The target was Pirin from Methanosarcina, possibly a single domain of it.

Target sequence: MEITTIVLEGEITHEDNMGNRGVLGKEEVQCITTGRGIEHSEFNRGKEPLRFYQIWISPYKNNLEPAYSKKKFEPSGWKNRLLPLASGQGFEDALKINADVTIYRASLEKENKLHFNSKEGRFVFIYISNGELSVNGQSLRQGDQARFDEEETIHLETATSAELVLIDIPVNQVNI

Starting minibinder sequence: MEVRKRKESEIDEDAAVQPLRIQIAKDKDGKDYVLDFAYTVKPGAKVVESVDEDGNITVELFG

Folding the sequences together gives this model.
Amino acid sequence: MEITTIVLEGEITHEDNMGNRGVLGKEEVQCITTGRGIEHSEFNRGKEPLRFYQIWISPYKNNLEPAYSKKKFEPSGWKNRLLPLASGQGFEDALKINADVTIYRASLEKENKLHFNSKEGRFVFIYISNGELSVNGQSLRQGDQARFDEEETIHLETATSAELVLIDIPVNQVNI
Amino acid sequence: MEVRKRKESEIDEDAAVQPLRIQIAKDKDGKDYVLDFAYTVKPGAKVVESVDEDGNITVELFG
């Protein structure tokens, strides 16, 4: 499994059965290649609620070597833009994952607009992690999802503010 | 575009860990390809995840 973890609020204290340990904050993204299998934990050792988003993706092939990577991203890098955090599609500044998938983050301020061009052969999934987001004219709020299985332009805007995760997935390898 | 609204009936606000499992995509054989979890974890609580060699996922919640 390829596992990407994004902290939305608070901090994770993480530990695995390979002896890896550390703290993951909201500016950090962690990628794990489990290979043959692992056990790991996310512990809230803080005084505030921990909110995190974790994406599990089947890799290109089985029996990859276990790997761990972490990168700190600046909030200005995803302010009013879709920033690739983790990808198997060759984004230079993203963490590498062993799947034909790209995971983006964005925060969107009032009066700002974004678009994403969903290409032929892709499935796009959007999760609203905070605030209110208009997606192709339909209003969504925290915890809501939008899903796209056709080639189209996806228009994002907000009357207030929003945070979101966007996942770009190959449709020819999936049942939607 | 398909929209899915958050279901309030799937949330136990009193729980120390509030997992929200989202199945995003399956492969052509109907196996999970992309799974997503949105977690809220109170102070002092934890999540333990394991995956075996076959890709079977186990999640345990401690609070």

All structures and effects on binding described here were computed predictions, not laboratory measurements.

## Mutant 1: Y33I + E49I

Binder Y33 lay against target I57, S58, I169 and P170, pairing its backbone with S58. Binder E49 touched target H40 and W56, near the like-charged E42. Replacing both with isoleucine was expected to hurt binding, so the starting design remained the parent, the base for further substitutions.

I49 still reached target H40 and W56, but I33 kept only I169. Losing the broad aromatic ring was a plausible cost, though either substitution could have been responsible.

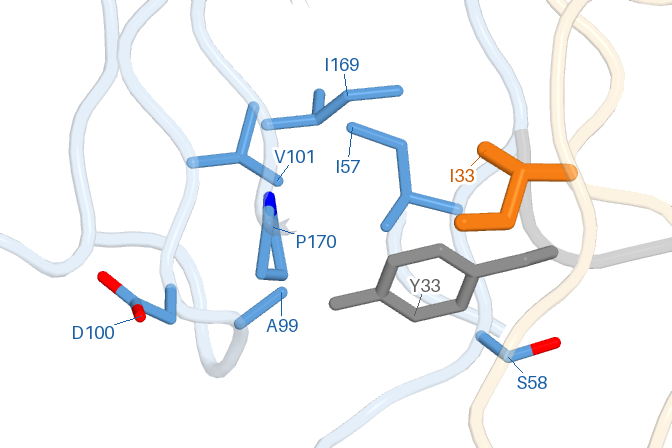
Y33I near target I57, S58, I169 and P170, with the old side chain gray, the new one orange and target residues blue. Throughout, dashed lines are the polar contacts of just the one model drawn; only those that persist from model to model count as bonds in the text.

## Mutant 2: K26F + F37L

In the parent, K26 touched target N175, while F37 rested on target W56 and made a backbone hydrogen bond with Q54. This pair was expected to hurt and was dropped.

F26 met target F123, I169 and V171, and L37 met I55, F125 and Y127. However, binder positions 33 and 37 lost their backbone pairing, suggesting that new hydrophobic contacts could not pay for a disturbed strand.

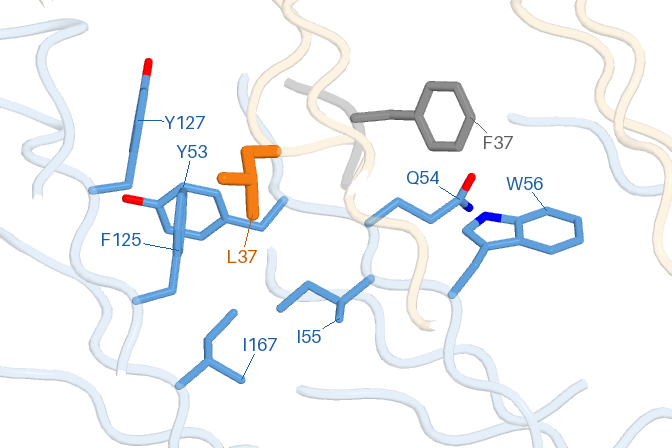
F37L among target Q54, I55, W56, F125 and Y127.

## Mutant 3: G55F

Binder G55 only grazed the target's M1. Phenylalanine here was expected to make little difference, and the parent was kept.

The ring settled against target M1 and P59, so added contact alone did not guarantee a predicted gain.

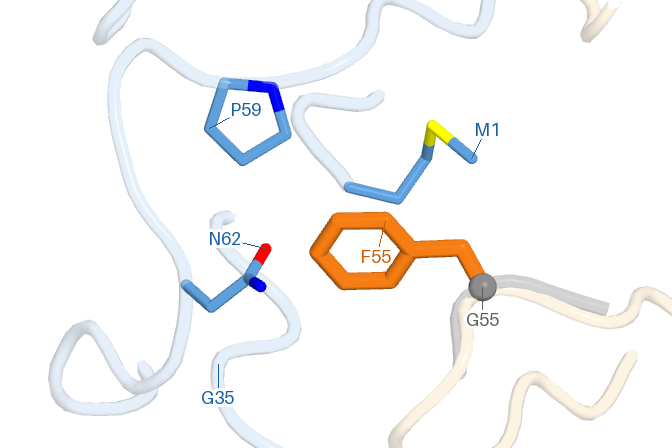
G55F beside target M1 and P59.

## Mutant 4: Q23P

Q23, in the binder's second strand, hydrogen-bonded to target R147 through its backbone. Proline was expected to help, and this mutant became the parent.

That bond persisted, while binder M1 gained contact with target N136 and binder Y33 with target V101. Proline restricts backbone motion and may have steadied the strand, but the local contacts did not explain the gain.

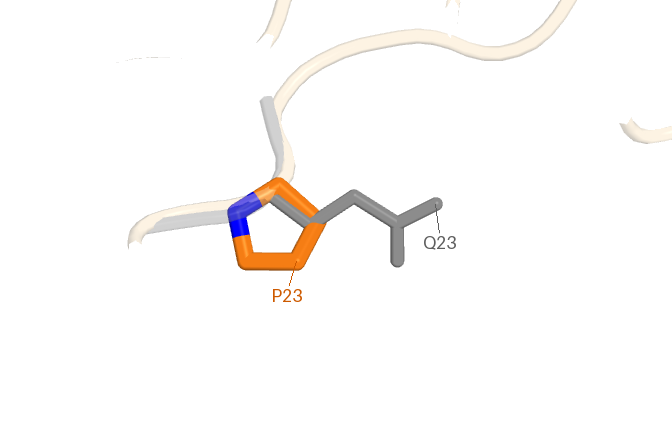
Q23P, with no target residue close enough to be drawn.

## Mutant 5: V41T + A45Q

Binder V41 nestled against target N44 and L50, and binder A45 paired its backbone with N44. Together the substitutions were expected to hurt severely, and neither was kept.

The local contacts survived, but distant ones disappeared, including a salt bridge from binder E8 to target R141. A polar threonine or a bulkier glutamine may have strained this turn between binder strands, though the contacts left the size of the loss unexplained.

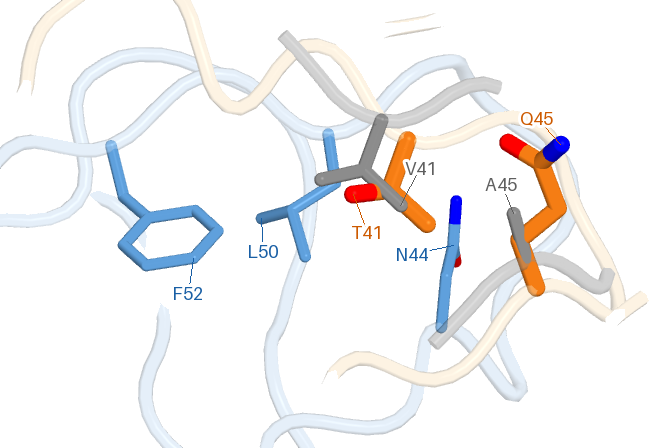
V41T + A45Q near target N44, L50 and F52.

## Mutant 6: K5R

K5, in a binder loop, formed a salt bridge with target D144, touched L140 and hydrogen-bonded to the S139 backbone. Arginine was expected neither to help nor to hurt, so the parent stood.

R5 preserved the salt bridge and the hydrogen bond, suggesting that either long, positive side chain could serve.

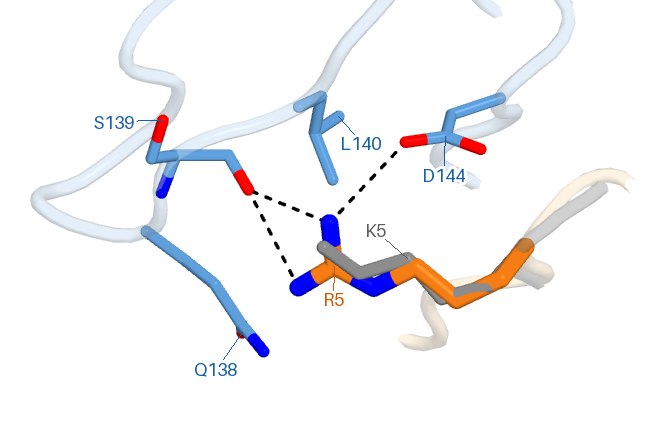
K5R beside target S139, L140 and D144.

## Mutant 7: Y33R + A45S

The parent's Y33 touched target I57, S58, V101, I169, P170 and Q173, and its A45 paired with target N44. The combination was expected to hurt and was set aside.

S45 kept its pairing. R33 hydrogen-bonded to the target backbone at S58, P170 and V171 but lost the tyrosine's packing. As with Y33I, this largely hydrophobic patch seemed to prefer a ring, although neither mutant isolated position 33.

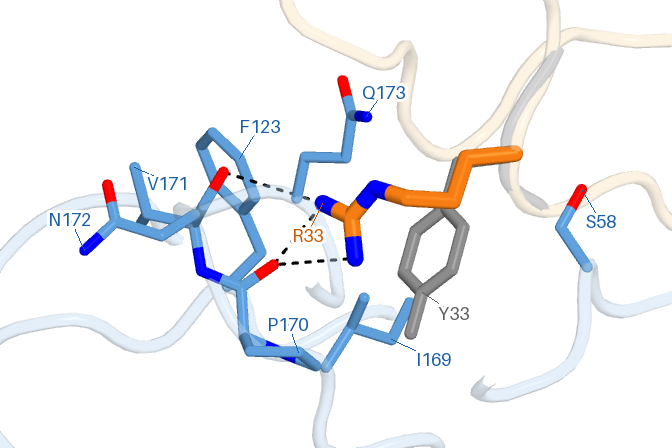
Y33R near target S58, I169, P170 and V171.

## Mutant 8: K5R + D36L

Binder K5 bridged to target D144, while binder D36 hydrogen-bonded to target Y53 and lay against Y53 and I55. These substitutions were expected to help, and both entered the parent.

R5 retained the salt bridge, and L36 gave up the hydrogen bond while staying against target I55. Because K5R alone had been neutral in the same parent, D36L probably supplied the gain. Burying a carboxylate beside hydrophobic groups costs it favorable contacts with water, a penalty leucine avoids.

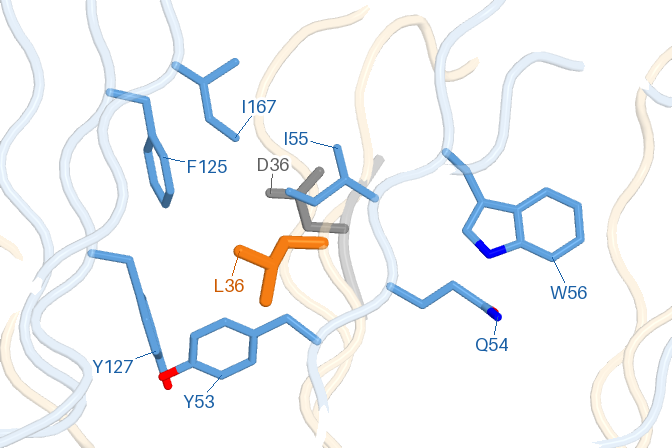
D36L among target Y53, I55, F125 and Y127.

## Mutant 9: D54N + G55F

Binder D54 had no lasting target contact, and G55 just brushed the target's M1. Expected binding was essentially unchanged, and the pair was not adopted.

N54 found no steady partner, and F55 again met target M1 and P59. This part of the binder apparently offered little to gain.

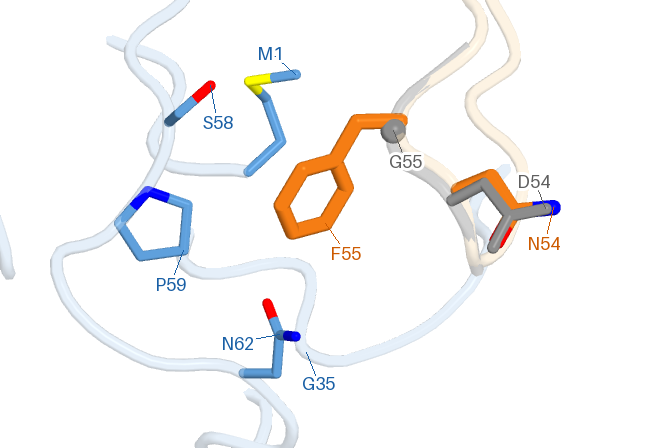
D54N + G55F near target M1, P59 and N62.

## Mutant 10: R4M + I24F

Binder R4 paired with target Q145 and bonded to the I176 backbone, but sat near the positive R147. Binder I24 touched target F125 and made a backbone hydrogen bond to R147. Changing both was expected to hurt, so the parent stayed.

M4 removed the charge repulsion but lost the bond to target I176. F24 reached target I167 but lost the R147 bond, and binder I22 left target F125. The larger ring may have crowded its neighbor, though R4M could also have contributed.

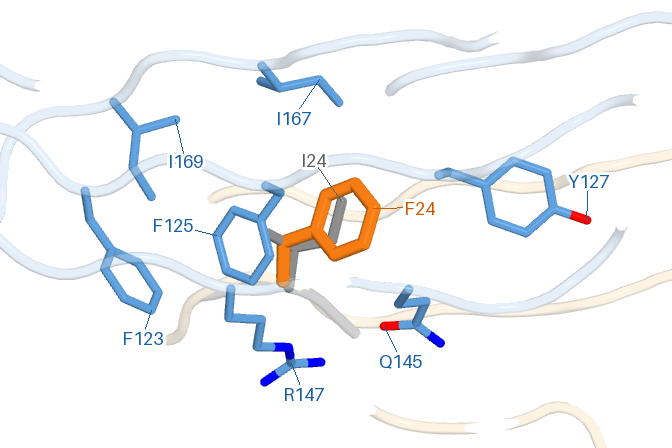
I24F among target F125, R147 and I167.

## Mutant 11: P23Q + K26S

The parent's P23 bonded through its backbone to target R147, and its K26 now touched target I176. Restoring glutamine alongside the new serine was expected to have little net effect, and the parent was retained.

Q23 kept its bond, and S26 paired with the backbone of target N175, while binder Y33 lost target I57 and V101. The new pairing may have offset the loss of proline, but that remained uncertain.

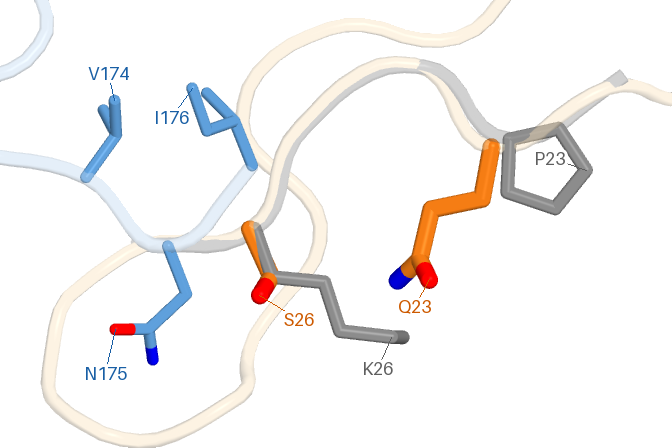
P23Q + K26S, with target V174, N175 and I176.

## Mutant 12: K26S + S50A

Binder K26 leaned on target I176, and binder S50 on target E39. This mutant was expected to bind about as well as the parent and was not carried forward.

A50 still touched target E39, whereas S26 only skimmed Q173, V174 and N175. Neither the lysine's charge nor the hydroxyl at position 50 appeared essential.

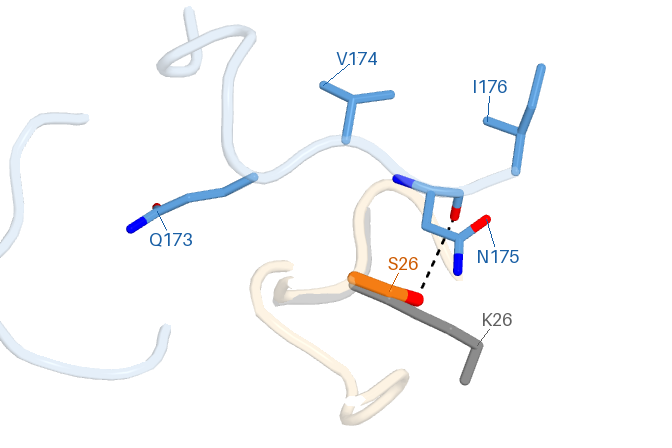
K26S beside target Q173, V174, N175 and I176.

## Mutant 13: P19F + A38E

Binder P19 made no persistent contact with the target, and the small A38 touched target Y53. The two substitutions were expected to help, and the mutant became the parent.

E38 kept the Y53 contact, formed a salt bridge with target R51 and hydrogen-bonded to Y127, as binder R6 now also did. Unlike the earlier D36, this carboxylate had a positive partner. F19 still lacked steady contact, making A38E the likelier contributor, although it was never tested alone.

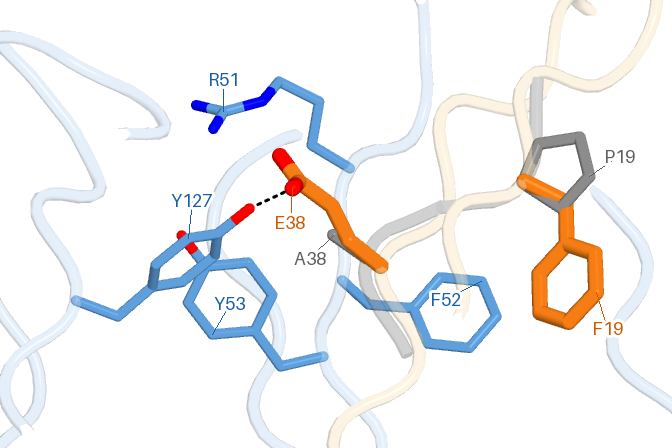
P19F + A38E, with target R51, Y53 and Y127.

## Mutant 14: E49H

Binder E49 paired with the backbone of target H40, hydrogen-bonded to Q54 and touched W56, close to the negative E42. Histidine was expected to hurt, and glutamate stayed.

H49 kept those interactions and replaced the repulsion with a hydrogen bond to target E42. The contacts looked better and did not explain the result.

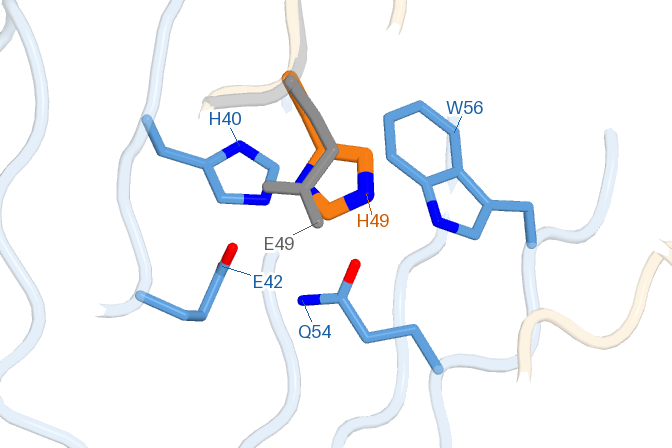
E49H among target H40, E42, Q54 and W56.

## Mutant 15: V3S

V3, in the binder's first strand, rested on target L140. The change to serine was expected to hurt and was discarded.

S3 still touched target L140 and added a hydrogen bond to Q138, while binder M1 lost target N136. A hydrogen bond that competes with water probably could not replace valine's hydrophobic surface.

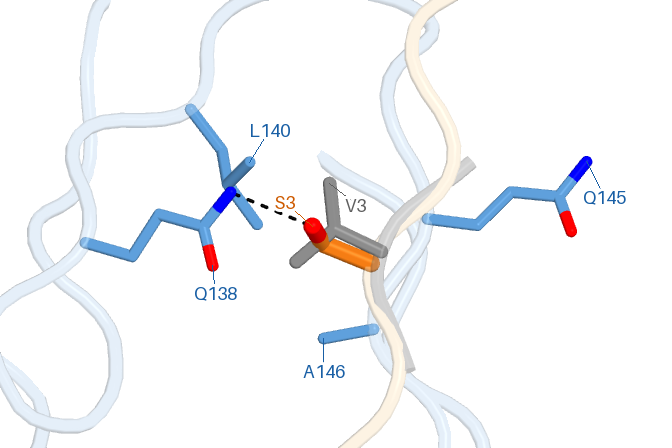
V3S beside target Q138 and L140.

## Mutant 16: V34F + T40E

Binder V34 fitted against target I57 and I169, and binder T40 against target R51. This pair was expected to hurt greatly, leaving the parent in place.

F34 also reached target I55, V101 and I167, but binder I22, A25 and Y33 each lost packing, perhaps because the ring wedged the surfaces apart. E40 scarcely reached target R51 and formed no salt bridge. Either substitution could have caused the loss.

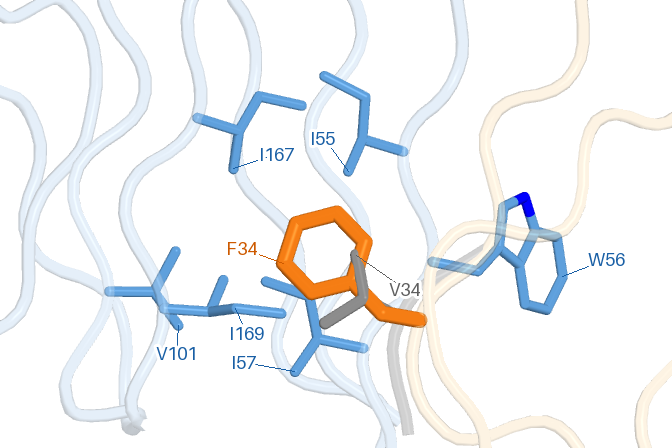
V34F among target I55, I57, V101, I167 and I169.

## The resulting design

The best design was mutant 13, carrying K5R + P19F + Q23P + D36L + A38E. Together these were expected to help greatly relative to the start, and the interface was predicted with confidence.

Final sequence: MEVRRRKESEIDEDAAVQFLRIPIAKDKDGKDYVLLFEYTVKPGAKVVESVDEDGNITVELFG

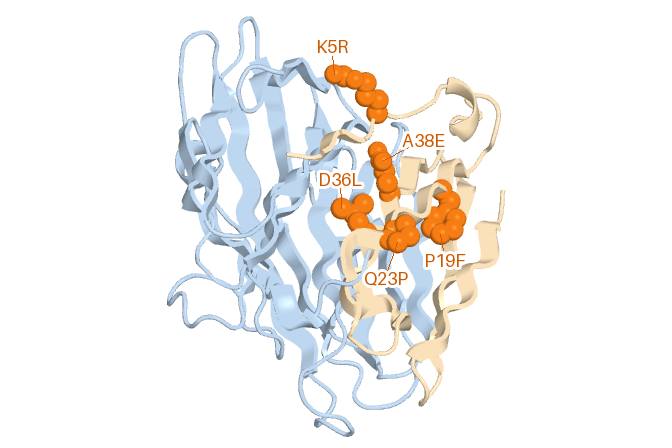
The final complex, with the target pale blue, the binder pale orange and side chains that differ from the start as orange spheres.

The predictions favored a binder whose strands paired with the target's backbone: binder residues 2 and 4 with target R147 and Q145, residues 33 to 41 along S58 to L50, and residues 44 to 51 along N44 to I38.

On that frame, they favored hydrophobic side chains of moderate size, with binder V3 on target L140, I24 on F125, V34 on I57 and I169, L36 on I55, and V41 on L50. Aromatic rings appeared to suit binder positions 33 and 37. Charges fitted where they reached a partner, as lysine or arginine at binder position 5 did with target D144, and glutamate at 38 with target R51. Proline was favored at 23 for unclear reasons. Many of these preferences came from paired substitutions and remained tentative.

The predictions argued against disturbing strand pairing, enlarging binder positions 24 or 34, making positions 3 or 41 polar, leaving an unpaired charge at 36, or replacing E49 merely because a like charge lay nearby.